Designing a minibinder against a bacterial transposase

The starting design is an 81-residue minibinder that lays its fourth strand alongside a strand of the target, a bacterial transposase, so that their backbones pair. None of the binders here has been made or assayed; the structures and the effects on binding are all computed.

Target: MINGHAPKRFYLYAKPVDFRKGHQGLSVIVQEITKIDLFSGAAFIFRPKNAHAVKILTWDSSGLVLVHKKIEDRSFRWPPINDGVMSLSPVQFSALVEGIDWRKVHTARRTRKPKIIA

Starting binder: NRYLKYEAEQLKKPSVFRFRFRNVSSRTRKFNVIVIFRDLKSGGRSTHIQNIRLKPGKSKILDLDTQFDGEVDHEVEIETL

A model of the two together, with the target as the first chain:
């Protein structure tokens, strides 16, 4: 059973954007700059110059969804500013939106320490 | 939500709703507030997520832009943290 249209792919645009942009303005960035398929169901994450807000744009089959999240008492941990787009795992995305250092969330068992003791 | 009550009104700038949240409990509490606007024409959504911390009896006003120029409905979800 699907619990709704939860994205499985997450892309972070590392260049700060003007948060006066809404659905249309951010869609333009996705389509014209990142060139990733806006309608794939992926989530596109945008940052402002400060560290206290995030915007997330996704297509959920019924329409464009724009999430604007603000946090108090801590800051989102952004990568260095650049013109690139980076991919996040679902766990990294969850950490990012909670203001946790997502760079320390690189799946504990991924490839860092494949310990086969036999 | 039993600790955070709210009132909503649409302002004269029709894309903006004012929400007044009041902590009606006896303790300082933090809340995760989610306001979802749904455009009745397109089905698109604009979701606002914000933590607020309020002392007993205090209120917070949030003026939220629906991002739509037509009729919307709204839904409010509140989680005590």
């Amino acid at each position: 059973m699907i619990n709704g249209h939860a994205p499985k792919r997450f892309y972070l645009y590392a260049k700060p954007v003007d948060f006066r942009k809404g659905h249309q303005g951010l869609s333009v960035i996705v389509q014209e700059i990142t060139k990733i398929d806006l309608f794939s169901g992926a989530a596109f994450i945008f940052r402002p110059k400060n560290a206290h807000a995030v915007k997330i744009l996704t297509w959920d089959s019924s329409g464009l969804v724009l999430v604007h999240k603000k946090i108090e008492d801590r800051s989102f941990r952004w990568p260095p500013i650049n013109d690139g787009v980076m991919s996040l795992s679902p766990v990294q995305f969850s950490a990012l939106v909670e203001g946790i250092d997502w760079r320390k969330v690189h799946t504990a068992r991924r490839t860092r320490k494949p310990k086969i003791i036999a | 939500n039993r600790y955070l009550k709210y009132e909503a009104e649409q302002l004269k700038k029709p894309s903006v709703f004012r929400f007044r949240f009041r902590n009606v409990s006896s303790r300082t509490r933090k809340f995760n507030v989610i306001v979802i606007f749904r455009d009745l024409k397109s089905g698109g959504r604009s979701t606002h997520i914000q933590n607020i911390r309020l002392k007993p009896g205090k209120s917070k006003i949030l003026d939220l832009d629906t991002q739509f120029d037509g009729e919307v409905d709204h839904e409010v979800e509140i989680e005590t943290l």

The binder's Arg45, Thr47 and Ile49 hydrogen-bond to the target's backbone at Leu64, Leu66, His68 and Lys70. From a binder loop, Gln67 and Phe68 rest against the target's helical His23. Each round makes one replacement in the best design so far.

Round 1. The binder's Gly44, on the pairing strand, only grazes the target's Ser62 and Leu64. Does G44F favour binding or disfavour it? Prediction: it disfavours it. No reliable bound structure emerges, perhaps because a phenyl ring needs more room than this spot offers.

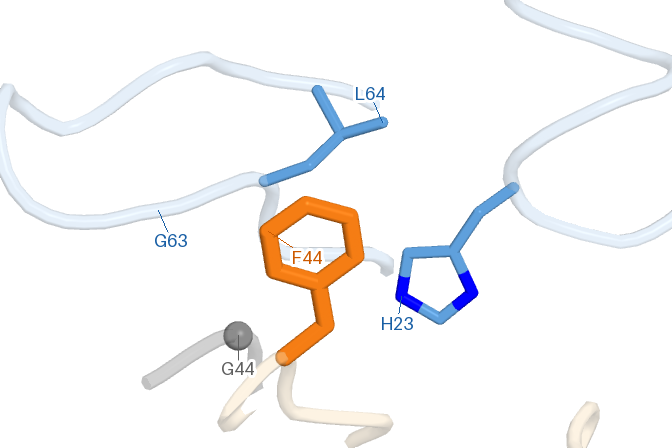
G44F beside the target's His23, Gly63 and Leu64, with the old side chain gray, the new one orange and target residues blue. In every panel, a dashed line is a polar contact in that particular model; only those that persist from model to model count as bonds in the text.

Round 2. Asn32, on the binder's third strand, has no consistent contact with the target. Does N32H strengthen the binder's hold? Prediction: no, binding gets weaker. The variant has no dependable placement on the target, and the contacts do not explain why.

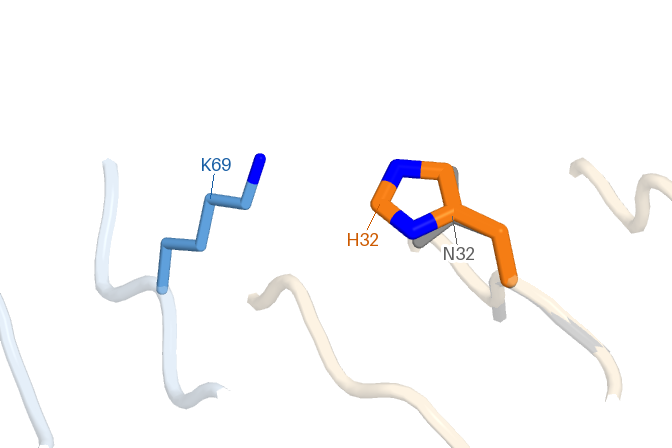
N32H, overlaid on the earlier design's pose, with the target's Lys69.

Round 3. The binder still has Gly44, brushing the target's Ser62 and Leu64. Following G44A, how does it compare with the best design so far? Prediction: it binds better, and Ala44 is kept. Alanine only skims the target's His23 and Leu64, while the binder's Arg45 gains a hydrogen bond to the target's Ser62. A methyl group may steady the strand without crowding it.

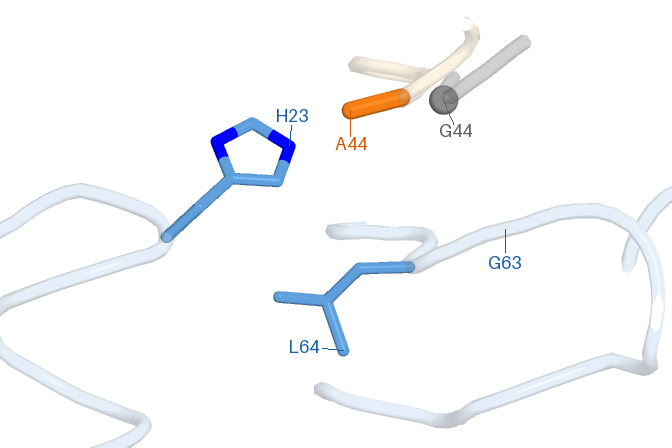
G44A with the target's His23, Gly63 and Leu64.

Round 4. The binder's Ile49 lies against the target's Val67 and Lys69 and pairs with the backbone of His68 and Lys70. What is the binding outcome of I49Q? Prediction: a reduction. The binder shifts position, and Gln49 finds no lasting contact. A polar amide is probably a poor partner for valine and the hydrocarbon stem of lysine.

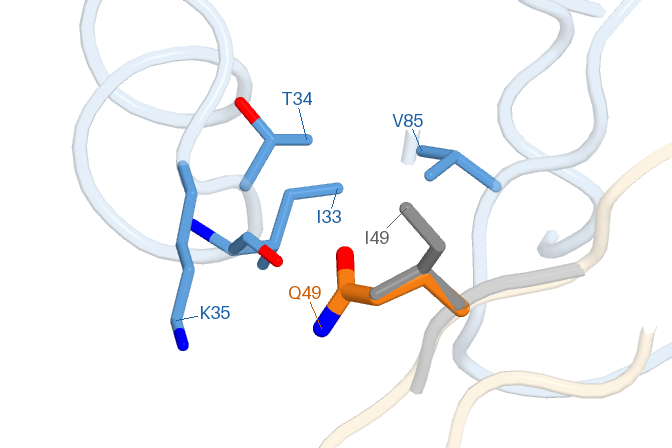
I49Q, with the old binder overlaid on the new pose, and the target's Ile33, Thr34, Lys35 and Val85.

Round 5. In the binder's loop, Gln67 leans on the target's His23. Does Q67M help binding or hinder it? Prediction: it hinders it greatly. The complex cannot be modelled with confidence. Methionine gives up glutamine's hydrogen-bonding ability, which may matter in these polar surroundings.

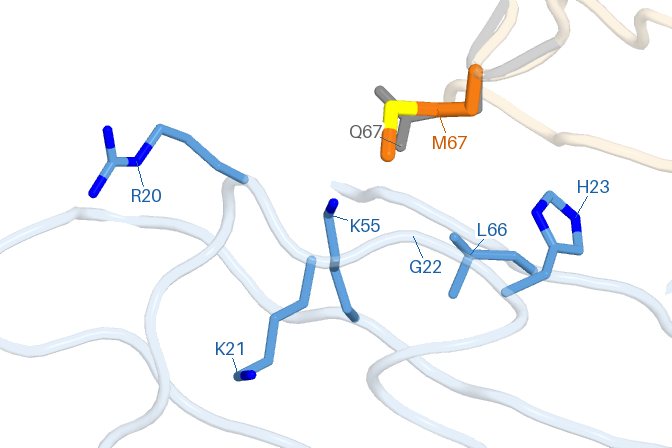
Q67M, overlaid on the earlier design's pose, with the target's Lys21, Gly22, His23 and Lys55.

Round 6. The binder's Thr47 sits against the target's Val67 and pairs with the backbone of Leu66 and His68. Does T47M tighten the hold on the target? Prediction: no, binding gets much weaker. No trustworthy pose is found. Threonine branches at its beta carbon, a shape that favours strands, and flexible, unbranched methionine may support the pairing less well.

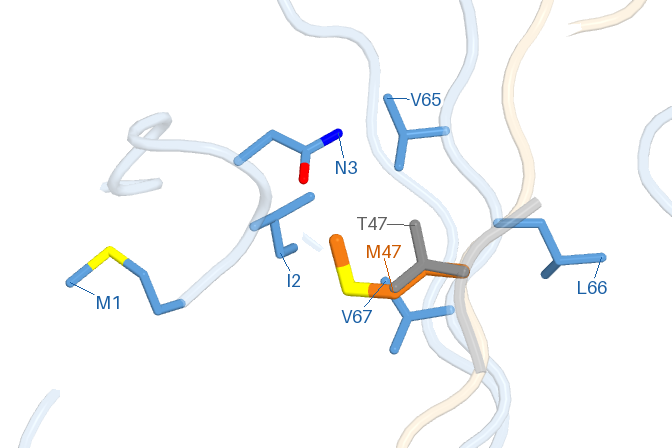
T47M, overlaid on the earlier design's pose, with the target's Asn3, Val65, Leu66 and Val67.

Round 7. The binder's Gln67 remains in contact with the target's His23. After Q67Y, how does binding compare with the best design so far? Prediction: it is worse. Tyr67 hydrogen-bonds to the target's Lys55 and the backbone of Phe19, and presses against Lys21, Gly22 and Leu66. These contacts do not account for the decline, though fitting in so long a side chain might strain the loop.

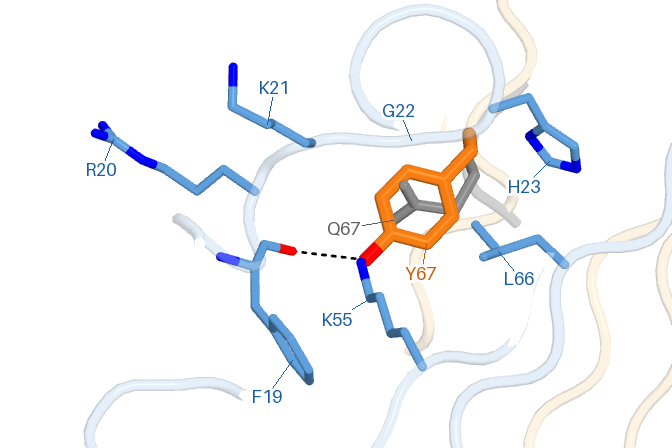
Q67Y among the target's Phe19, Lys21, Gly22, Lys55 and Leu66.

Round 8. Again the binder starts with Gln67 against the target's His23. What does Q67H do to binding? Prediction: a large improvement, and His67 is carried forward. It settles on the target's Gly22 and hydrogen-bonds to Lys55, while the binder's Gln50 gains a hydrogen bond to the target's Glu72. Tyrosine also reached Lys55, so the advantage probably lies in doing so with a compact polar ring.

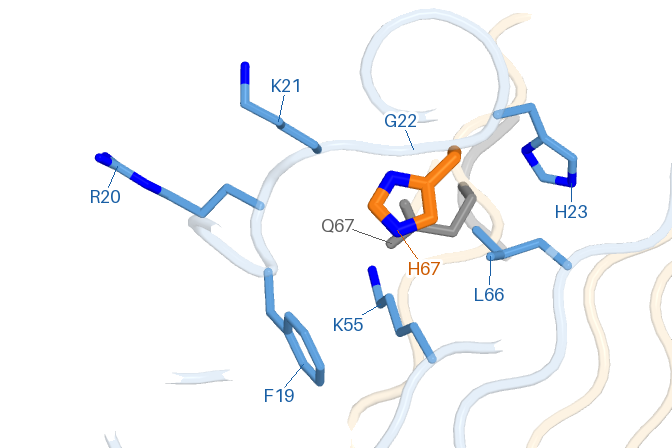
Q67H with the target's Gly22, His23 and Lys55.

Round 9. The binder's Arg45 forms a salt bridge with the target's Asp60, hydrogen-bonds to Ser62 and lies on Val65, while its backbone bonds to His23, Leu64 and Leu66. Does R45Q favour binding or disfavour it? Prediction: it strongly disfavours it. The variant has no convincing bound arrangement. Shorter and uncharged, glutamine presumably cannot complement the acidic Asp60.

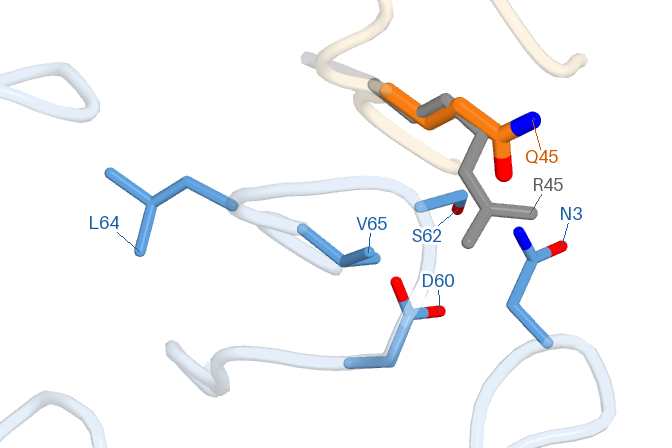
R45Q, overlaid on the earlier design's pose, with the target's Asp60, Ser62, Leu64 and Val65.

Round 10. Arg45 stays in the binder, reaching the target's Asp60, Ser62 and Val65. Does R45K strengthen the hold? Prediction: no, binding stays roughly where it was, and arginine remains. Lys45 keeps the backbone bonds and the Val65 contact but loses the links to Asp60 and Ser62; the binder's Gln50 also lets go of the target's Glu72. A long, positive side chain seems to matter more than the salt bridge itself.

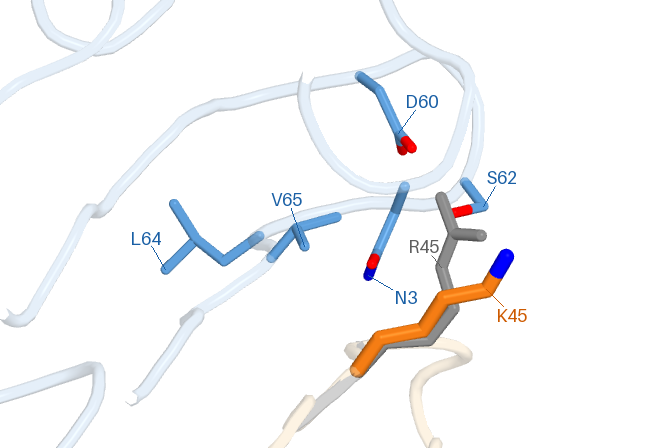
R45K with the target's Asp60, Ser62, Leu64 and Val65.

Round 11. The binder's His48, on the pairing strand, makes only glancing contact with the target's His68. Following H48Y, how does the binder compare with the best design so far? Prediction: it binds far worse. Tyr48 rests more fully on His68, and the Gln50 bond to the target's Glu72 disappears. That bond was lost harmlessly in the previous round, so the contacts leave this drop unexplained.

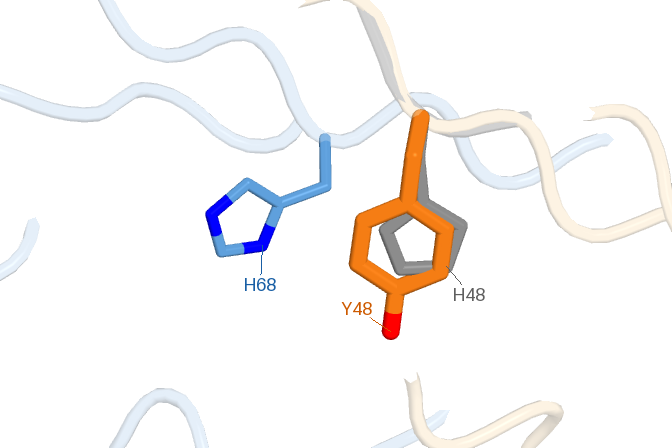
H48Y beside the target's His68.

Round 12. The binder's loop residue Phe68 lies against the target's His23. What is the binding outcome of F68Y? Prediction: no meaningful shift, so phenylalanine stays. Tyr68 keeps the contact. The binder's Ser46 now hydrogen-bonds to the target's His23, its His67 touches that same residue, and its His48 meets the target's His68, while Gln50 loses its bond to Glu72. Either aromatic ring appears to serve.

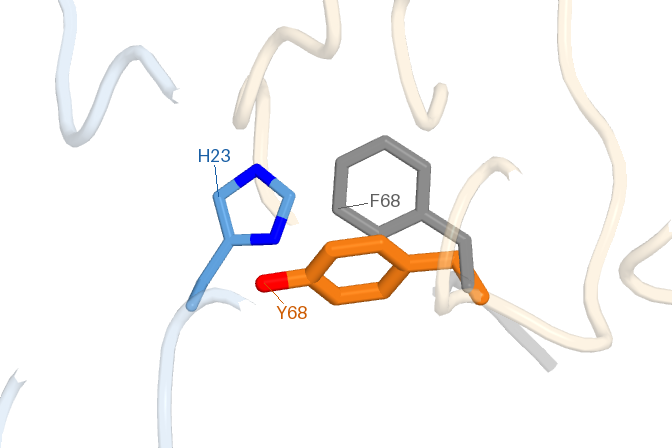
F68Y beside the target's His23.

Round 13. The binder's Ile49 covers the target's Val67 and Lys69. Does I49M work for binding or against it? Prediction: neither, it seems, and isoleucine is retained. Met49 preserves the packing and backbone pairing, although the bond from the binder's Gln50 to the target's Glu72 goes. Set beside the glutamine result, this suggests that nonpolar character counts for more here than exact shape.

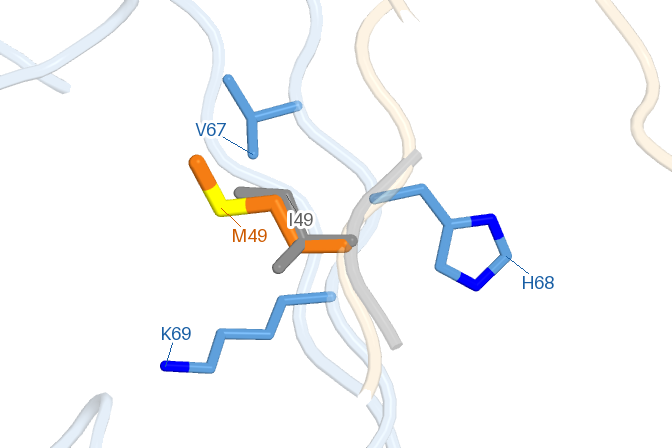
I49M with the target's Val67, His68 and Lys69.

Round 14. The binder's Ala44 just brushes the target's Leu64. Does A44I firm up the binder's grip? Prediction: no, binding gets much weaker. Ile44 presses on the target's His23 and Leu64. Since phenylalanine also fared poorly, the likely reason is that bulk crowds the gap between the chains.

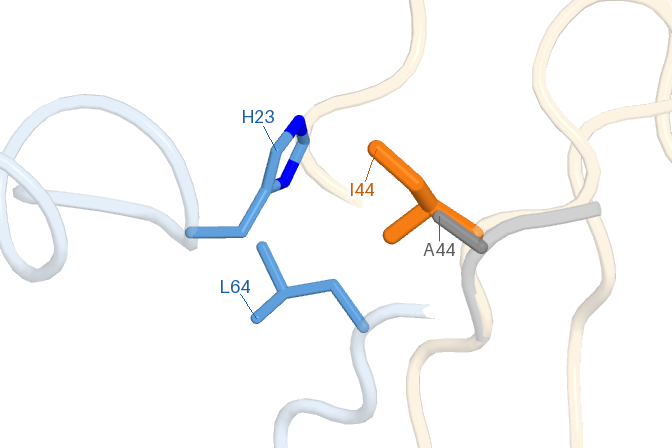
A44I with the target's His23 and Leu64.

Round 15. The binder's Thr47 still touches the target's Val67 and pairs with Leu66 and His68. With T47I, how does the binder compare with the best design so far? Prediction: it binds better, and Ile47 is adopted. The pairing holds, and the packing spreads from the target's Val67 to Val65 and Asn3. Unlike methionine, isoleucine keeps the beta branch, which probably holds the strand in shape while its added hydrocarbon covers the valines.

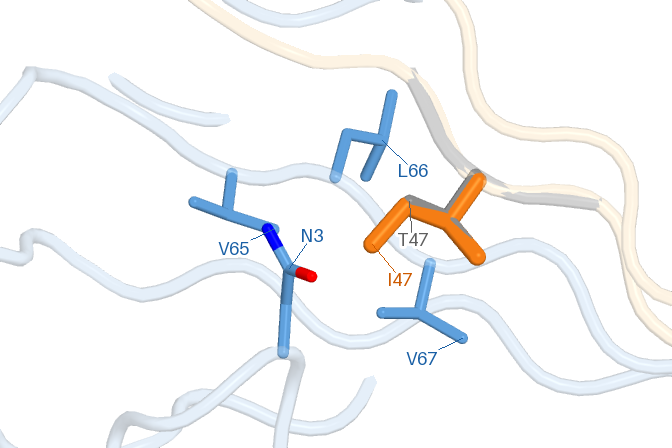
T47I with the target's Asn3, Val65, Leu66 and Val67.

Round 16. The binder's His67 sits on the target's Gly22 and hydrogen-bonds to Lys55. What effect does H67E have on binding? Prediction: a large reduction. Glu67 forms a salt bridge with Lys55 and both touches and hydrogen-bonds to the target's His68, but leaves Gly22. The charge pair may not repay the loss of the ring and the cost of stripping water from a carboxylate.

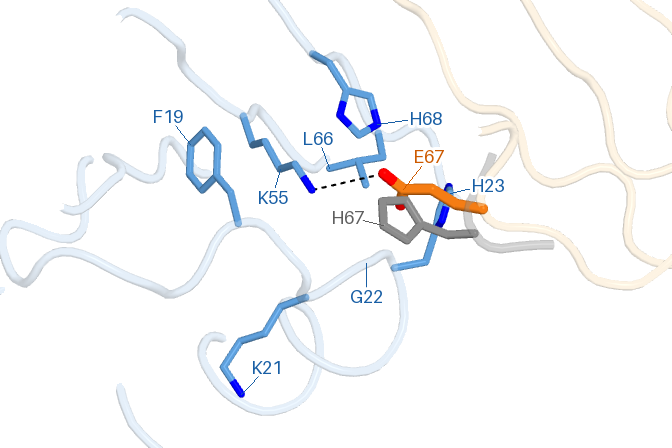
H67E with the target's Gly22, Lys55 and His68.

The best design overall carries G44A+T47I+Q67H. It is predicted to bind far better than the start, with a confidently modelled interface.

Final binder: NRYLKYEAEQLKKPSVFRFRFRNVSSRTRKFNVIVIFRDLKSGARSIHIQNIRLKPGKSKILDLDTHFDGEVDHEVEIETL

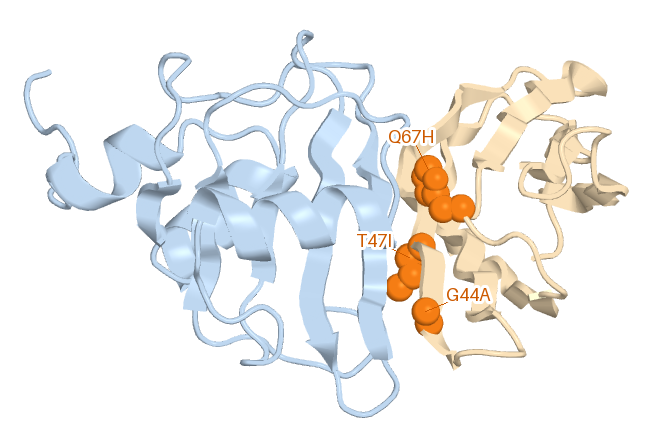
The final complex, with the target pale blue, the binder pale orange and side chains that differ from the start as orange spheres.

For this target, the predictions favour a binder strand paired with the backbone from Leu64 to Lys70. Along the binder's strand, they favour a small alanine at 44, a long positive side chain at 45 near the target's Asp60, a nonpolar beta-branched residue at 47 over Val65 and Val67, and a nonpolar one at 49 over Val67 and Lys69. In the binder's loop, they favour histidine at 67, against the target's Gly22 and Lys55, and an aromatic ring at 68 on His23. The final model also has salt bridges from the binder's Lys30 and Lys60 to the target's Asp73 and Glu72, respectively, though no round probes them.

The predictions argue against bulk at binder position 44, glutamine at 45 or 49, methionine at 47, tyrosine at 48, histidine at 32, and methionine, tyrosine or glutamate at 67. Added contacts often accompany weaker predicted binding here, so a side chain's size and chemistry seem a better guide than how much it touches.